Scientist: The target is a bacterial histidine kinase, or possibly one domain of it: MDEASIAAAILSGPDAIIAADRDGVVTFWNAGAQRIFGFTAEQAVGESLDLIIPERLRARHWAGWKQVMATGQSRYGTGDLLAVPALRQDGTRISVEFTIHPLRDENGDMAGFAATLRDVTARFEETRQLRRQLAALS

The starting design is a 64-residue minibinder: MTKEERVERLMKRAKKLIDNADLDEDQEALVTYMYFMLLMLGPNASEEFLDSVEELIEEFEEEQ

In silico complex, binder last:
């Protein structure tokens, strides 16, 4: 089994895999991303990540993005998985967990990110309801 | 206080808001996203960014 065969299987798998350049413009969007978000690769590649970011979060997202790109540093590693809000093409809000990997050019400079994402909306809502029930008992 | 210590304190404050569950869904989403950005940037975050995150956290803390 060679590396290319493994990559093809992963890229066609059930998890969404996306990538974006330094400007946050989508450069890769697999079938998993299409299933989760609704946009096809033809619709997403070349567009801003704004297409999946709720409007009220965009300013803070881009402020953080700018700093990661400017410093060339991301606190990437093992850590908490976090469910963050995102939008489907139809405007439906979902919760996604992801891991991200800095993409670097031939000089080692930051060129963007690749990410894998999973739709965890049902688990997120169930957990949120349980936390609210526990808070109400105190 | 070092920047790393500030980031850790802001993350703890954000987590407390999320765990207390008195936020509406939109507020929880905003705080959760700020928690993620703090985790990702860590000590690389600018003071300006940290100021903006802290302002949001304080606003929601005051509503509690």
């Amino acid at each position: 089994m060679d590396e290319a065969s493994i990559a093809a299987a992963i890229l066609s798998g059930p998890d969404a895999i996306i990538a974006a350049d330094r400007d946050g413009v989508v450069t890769f969007w697999n079938a998993g991303a299409q299933r989760i978000f609704g946009f096809t690769a033809e619709q997403a590649v070349g567009e801003s990540l704004d297409l999946i970011i709720p409007e009220r979060l965009r300013a803070r997202h881009w402020a953080g993005w700018k700093q990661v790109m400017a410093t060339g540093q991301s606190r990437y590693g093992t850590g908490d998985l976090l469910a963050v809000p995102a939008l489907r093409q139809d405007g439906t809000r979902i919760s996604v967990e992801f891991t991200i990997h800095p993409l670097r050019d031939e000089n080692g400079d930051m060129a963007g990110f690749a990410a894998t994402l999973r739709d965890v909306t049902a688990r997120f809502e169930e957990t949120r309801q349980l936390r609210r029930q526990l808070a109400a008992l105190s | 206080m070092t920047k790393e210590e500030r980031v850790e304190r802001l993350m703890k404050r954000a987590k407390k808001l999320i765990d207390n569950a008195d936020l509406d869904e939109d507020q929880e989403a905003l705080v959760t996203y700020m928690y993620f950005m703090l985790l990702m940037l860590g000590p690389n975050a600018s003071e300006e960014f940290l100021d903006s995150v802290e302002e949001l956290i304080e606003e929601f803390e005051e509503e509690q």

What is the site like?

Colleague: The target offers hydrophobic side chains such as L57, V68, L82, V84, F98 and I100, among polar and charged ones including R56, R60, Q67, D80 and R93. All structures and outcomes here are a model's predictions, not laboratory measurements. The starting design, our first parent, has no reliable placement on the target.

Scientist: What does L56Q do in the binder's third helix?

Colleague: It is expected to enhance affinity, and the mutant becomes the parent. The binder now takes a defined position, with Q56 grazing target R60. A polar amide may suit that charged neighbour better than leucine does.

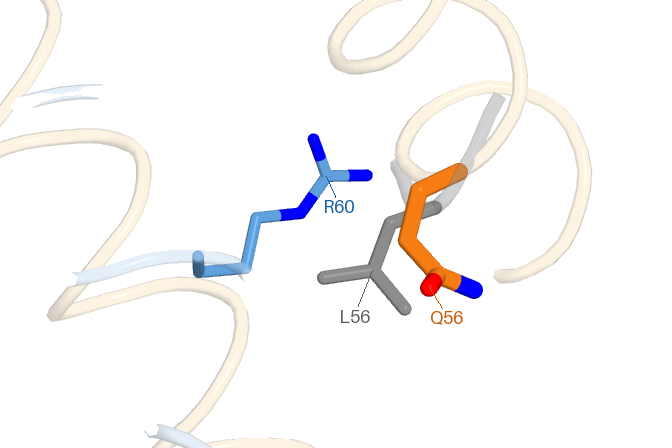
L56Q beside target R60, with the old side chain gray, the new one orange and the target's residues blue. These views use one predicted model apiece and draw its polar contacts as dashes; a bond that most other predictions lack is treated as absent in the text.

Scientist: And D19I+L41Y+S46A?

Colleague: That is expected to reduce affinity sharply, so the parent stays. In the parent, D19 brushes target R131, L41 rests on target Q67 and V68, and loop residue S46 hydrogen-bonds to that same Q67. The mutant has no dependable pose, perhaps because tyrosine crowds the site and alanine lacks serine's hydroxyl.

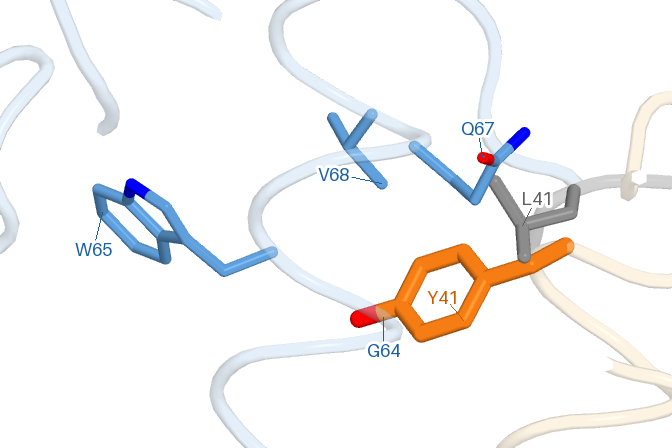
L41Y with target G64, W65, Q67 and V68.

Scientist: How about E25R+Y33K+S52Q?

Colleague: This set is also expected to reduce affinity greatly, and is dropped. It alters E25's salt bridge to target R128, Y33's packing against target R60, H61 and V84, and S52's hydrogen bond to target R60. No convincing pose remains, possibly because the added positive charges face arginines.

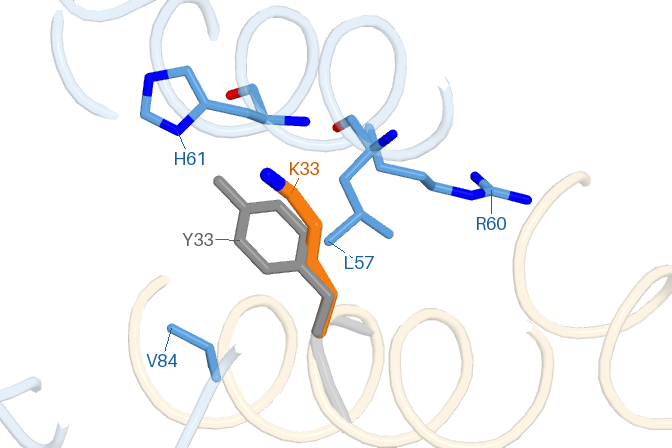
Y33K laid onto the parent's pose, with target L57, R60, H61 and V84.

Scientist: What happens with K15R+Y33L?

Colleague: The pair is expected to enhance affinity and is kept. In helix 1, R15 forms a salt bridge to target D80, where lysine had no steady partner. In helix 2, L33 still lies against target R60 and H61, but loses tyrosine's hydrogen bond to H61 and its contact with target V84. Binder M37 now reaches H61 too. Either edit could be responsible.

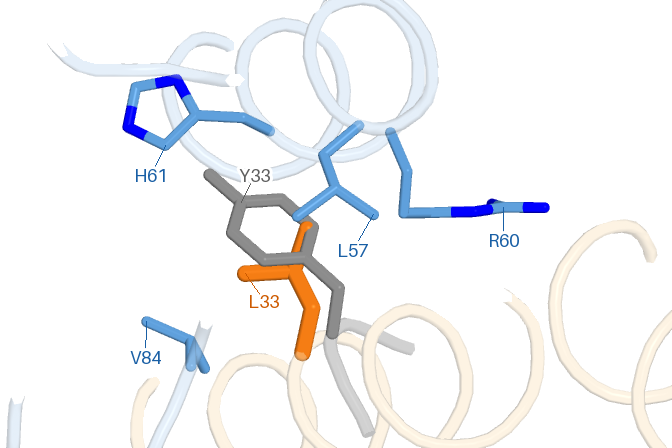
Y33L with target L57, R60, H61 and V84.

Scientist: And D22E+A45K, in the binder's loops?

Colleague: They are expected to reduce affinity severely, and neither is kept. D22 has no lasting contact and A45 only skims target Q67, so the contacts don't explain why the mutant lacks a reliable pose.

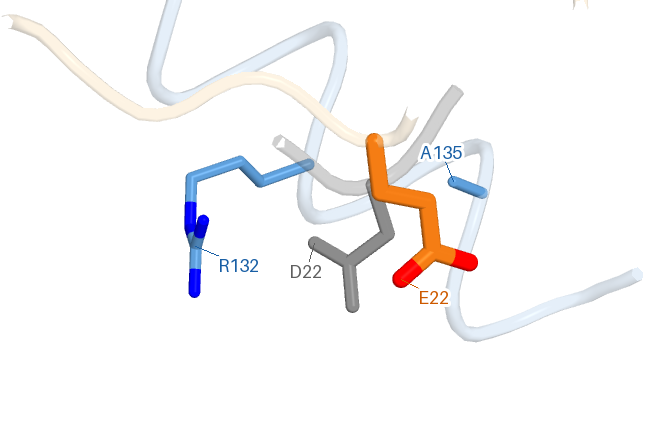
D22E laid onto the parent's pose, with target R132 and A135.

Scientist: What about V53A in helix 3?

Colleague: Alanine is expected to reduce affinity, so valine stays. Both make only glancing contact with target R60. The smaller side chain may support the local packing less well.

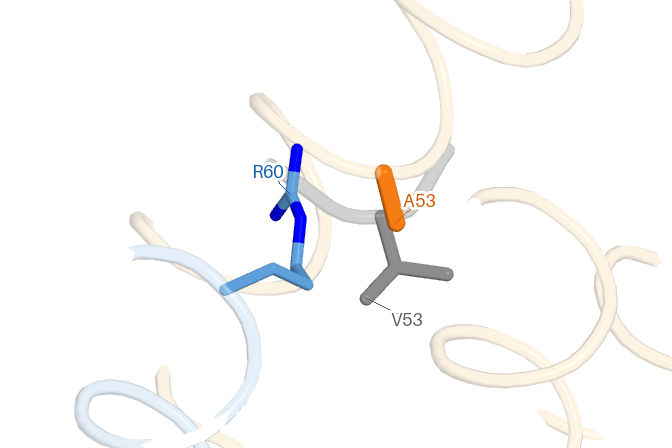
V53A beside target R60.

Scientist: How does E28R+T32V+F36M fare in helix 2?

Colleague: Together they are expected to enhance affinity, giving a new parent. R28 trades a salt bridge with target R128 for packing against target F124, despite the like charge of target R131 nearby. V32 keeps threonine's contacts with target L82 and V84, plausibly a better match without the hydroxyl. M36 retains target F98 but loses L82. No single edit can take the credit.

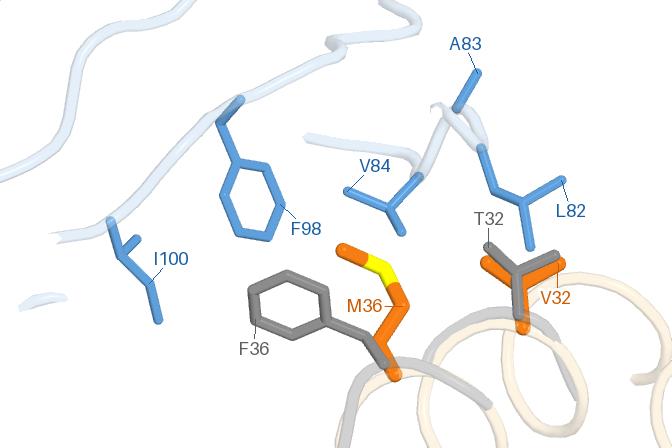
F36M and T32V with target L82, A83, V84, F98 and I100.

Scientist: And V31A+V53I?

Colleague: This mutant is expected to enhance affinity and replaces the parent. Binder position 31 has no steady contact either way, while I53 packs against target R60, which valine only grazed. Extra bulk helping there would fit the V53A result, though V31A may contribute.

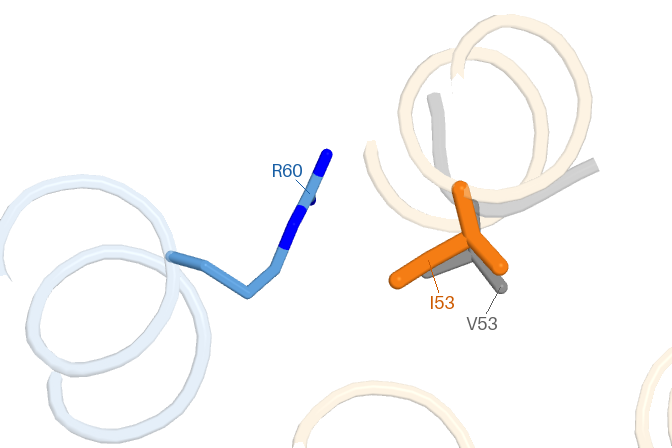
V53I beside target R60.

Scientist: What does M40H do in helix 2?

Colleague: It is expected to reduce affinity by a wide margin, so methionine remains. M40 makes a backbone-to-backbone hydrogen bond with target R75 and leans on target Y76. Histidine loses both and meets target I100 instead. Binder M36 shifts from target F98 to L82, and binder L39 picks up target G79. A rigid, polar ring probably fits poorly where a flexible, hydrophobic chain sat.

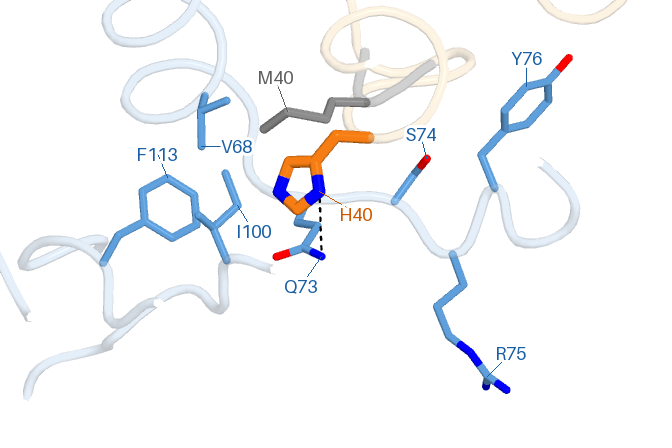
M40H with target residues including R75, Y76 and I100.

Scientist: What about E25W+A29S, early in that helix?

Colleague: These edits are expected to reduce affinity steeply and are discarded. In the parent, E25 lies against target R128, and A29 against target L57 and P85. The mutant cannot be placed with confidence, perhaps because this end of the helix has little room for larger side chains.

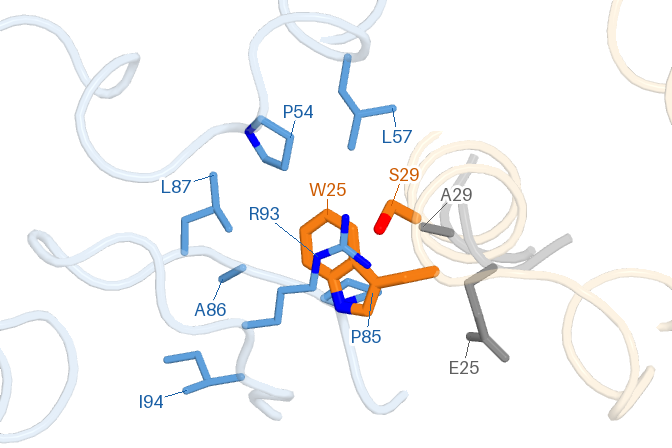
E25W and A29S with target residues including L57, P85 and R93.

Scientist: And V32T+N44S?

Colleague: The parent stands, as these are expected to reduce affinity. T32 touches target V84 as well as L82, and loop residue 44 keeps target T71 and Q73. Lost contacts don't explain it, though returning a hydroxyl to a hydrophobic patch may be costly.

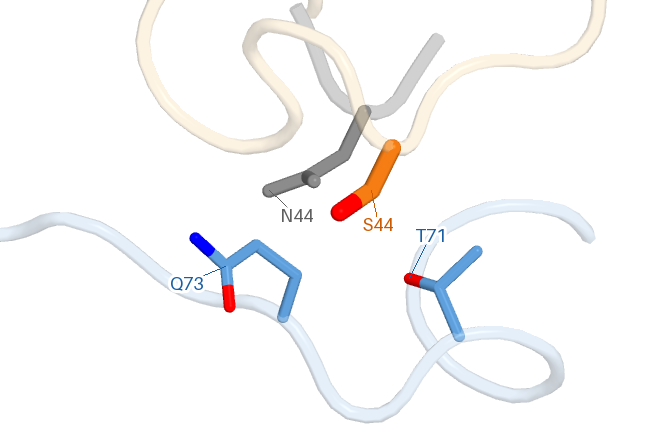
N44S with target T71 and Q73.

Scientist: How does L30I fare in helix 2?

Colleague: Isoleucine is expected to reduce affinity, so leucine is retained. I30 keeps target L57 but loses target R60. Binder Y35 also loses its hydrogen bond to target D80, and binder N44 its contact with target T71. Branching nearer the backbone may shift how the helix sits.

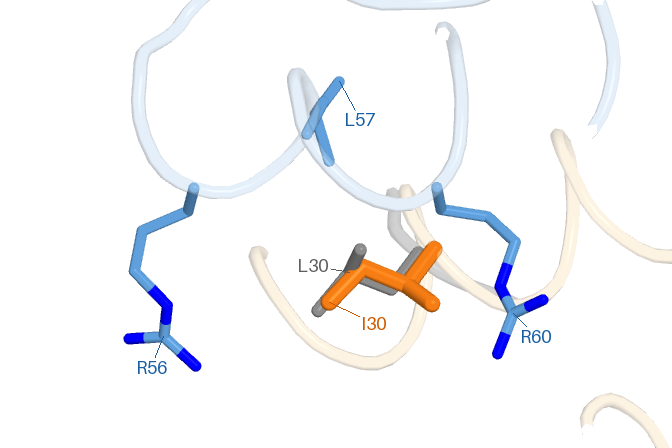
L30I with target R56, L57 and R60.

Scientist: And A29G next door?

Colleague: Glycine is expected to enhance affinity and joins the parent. Its own contact with target L57 and P85 is lighter than alanine's, but binder D24 gains a salt bridge to target R56, and binder D26 settles against L57. Removing the methyl may let the neighbours approach more closely.

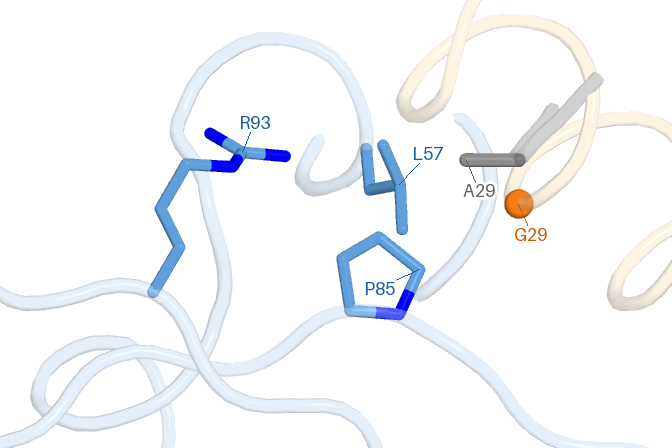
A29G with target L57, P85 and R93.

Scientist: What does N20E do in helix 1?

Colleague: It is expected to leave affinity essentially unchanged, and is not adopted. Neither side chain consistently touches the target.

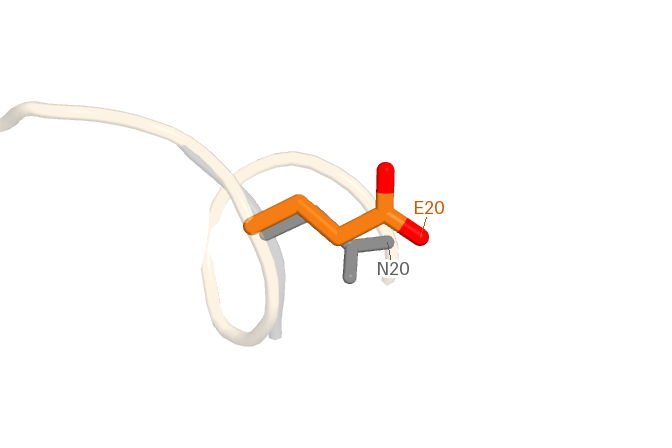
N20E, with no target residue close enough to be drawn.

Scientist: What about E25R+A45Q?

Colleague: That combination is expected to reduce affinity drastically and is set aside. In this parent, E25 rests on target P85 and pairs with target R93, while A45 just brushes target Q67. The mutant has no trustworthy pose. Charge reversal beside R93 is a plausible cause, although A45Q may matter too.

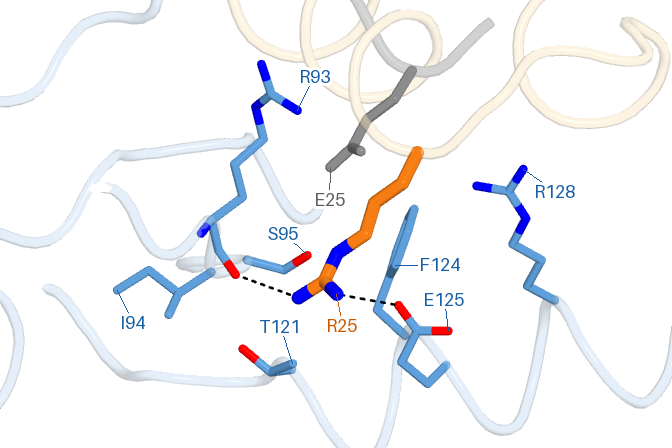
E25R with target residues including R93, F124, E125 and R128.

Scientist: And Q27D+M37S+P43G?

Colleague: All three carry forward, since the set is expected to enhance affinity. In helix 2, D27 turns a faint contact with target R56 into a salt bridge. S37 gives up methionine's packing against target R60, H61 and G64, merely skimming the glycine. Loop residue G43 loses proline's light touch on target R75, and binder I18 gains target L82. The new charge pair may outweigh the lost packing, but the effects can't be separated.

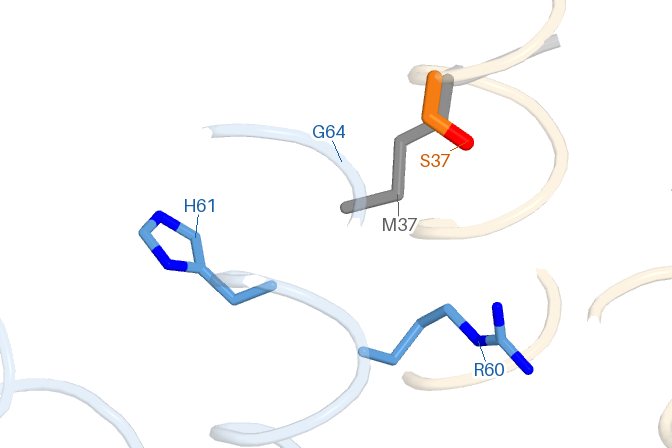
M37S with target R60, H61 and G64.

Scientist: Which design is best overall?

Colleague: That last mutant, which has a confidently modelled interface and far better predicted affinity than the start. It carries K15R+Q27D+E28R+A29G+V31A+T32V+Y33L+F36M+M37S+P43G+V53I+L56Q, giving this sequence: MTKEERVERLMKRARKLIDNADLDEDDRGLAVLMYMSLLMLGGNASEEFLDSIEEQIEEFEEEQ

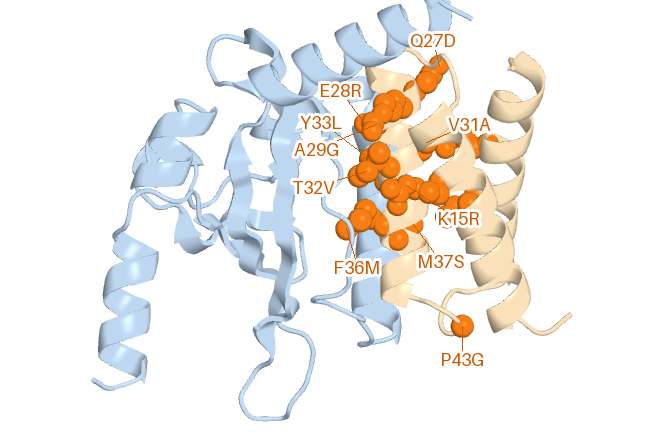
The final complex, with the target pale blue, the binder pale orange and side chains that differ from the start as orange spheres.

Scientist: So what does this target want from a binder?

Colleague: The predictions favor a hydrophobic face on helix 2: leucines at 30 and 33 against target L57 and R60, V32 against target L82 and V84, M36 on target F98, M40 on target I100, and L41 on target Q67 and V68. M40 also bonds through its backbone to target R75, and glycine is preferred at binder position 29.

Around that face, they favor acidic residues at binder positions 24 to 27 for target R56 and R93, and R15 for target D80. Polar side chains supply hydrogen bonds, from S46 to target Q67 and from S52 and Q56 to target R60.

They disfavor histidine at binder position 40, isoleucine at 30 and alanine at 53. Arginine or tryptophan at 25 also looks worth avoiding, though that evidence comes only from combined edits.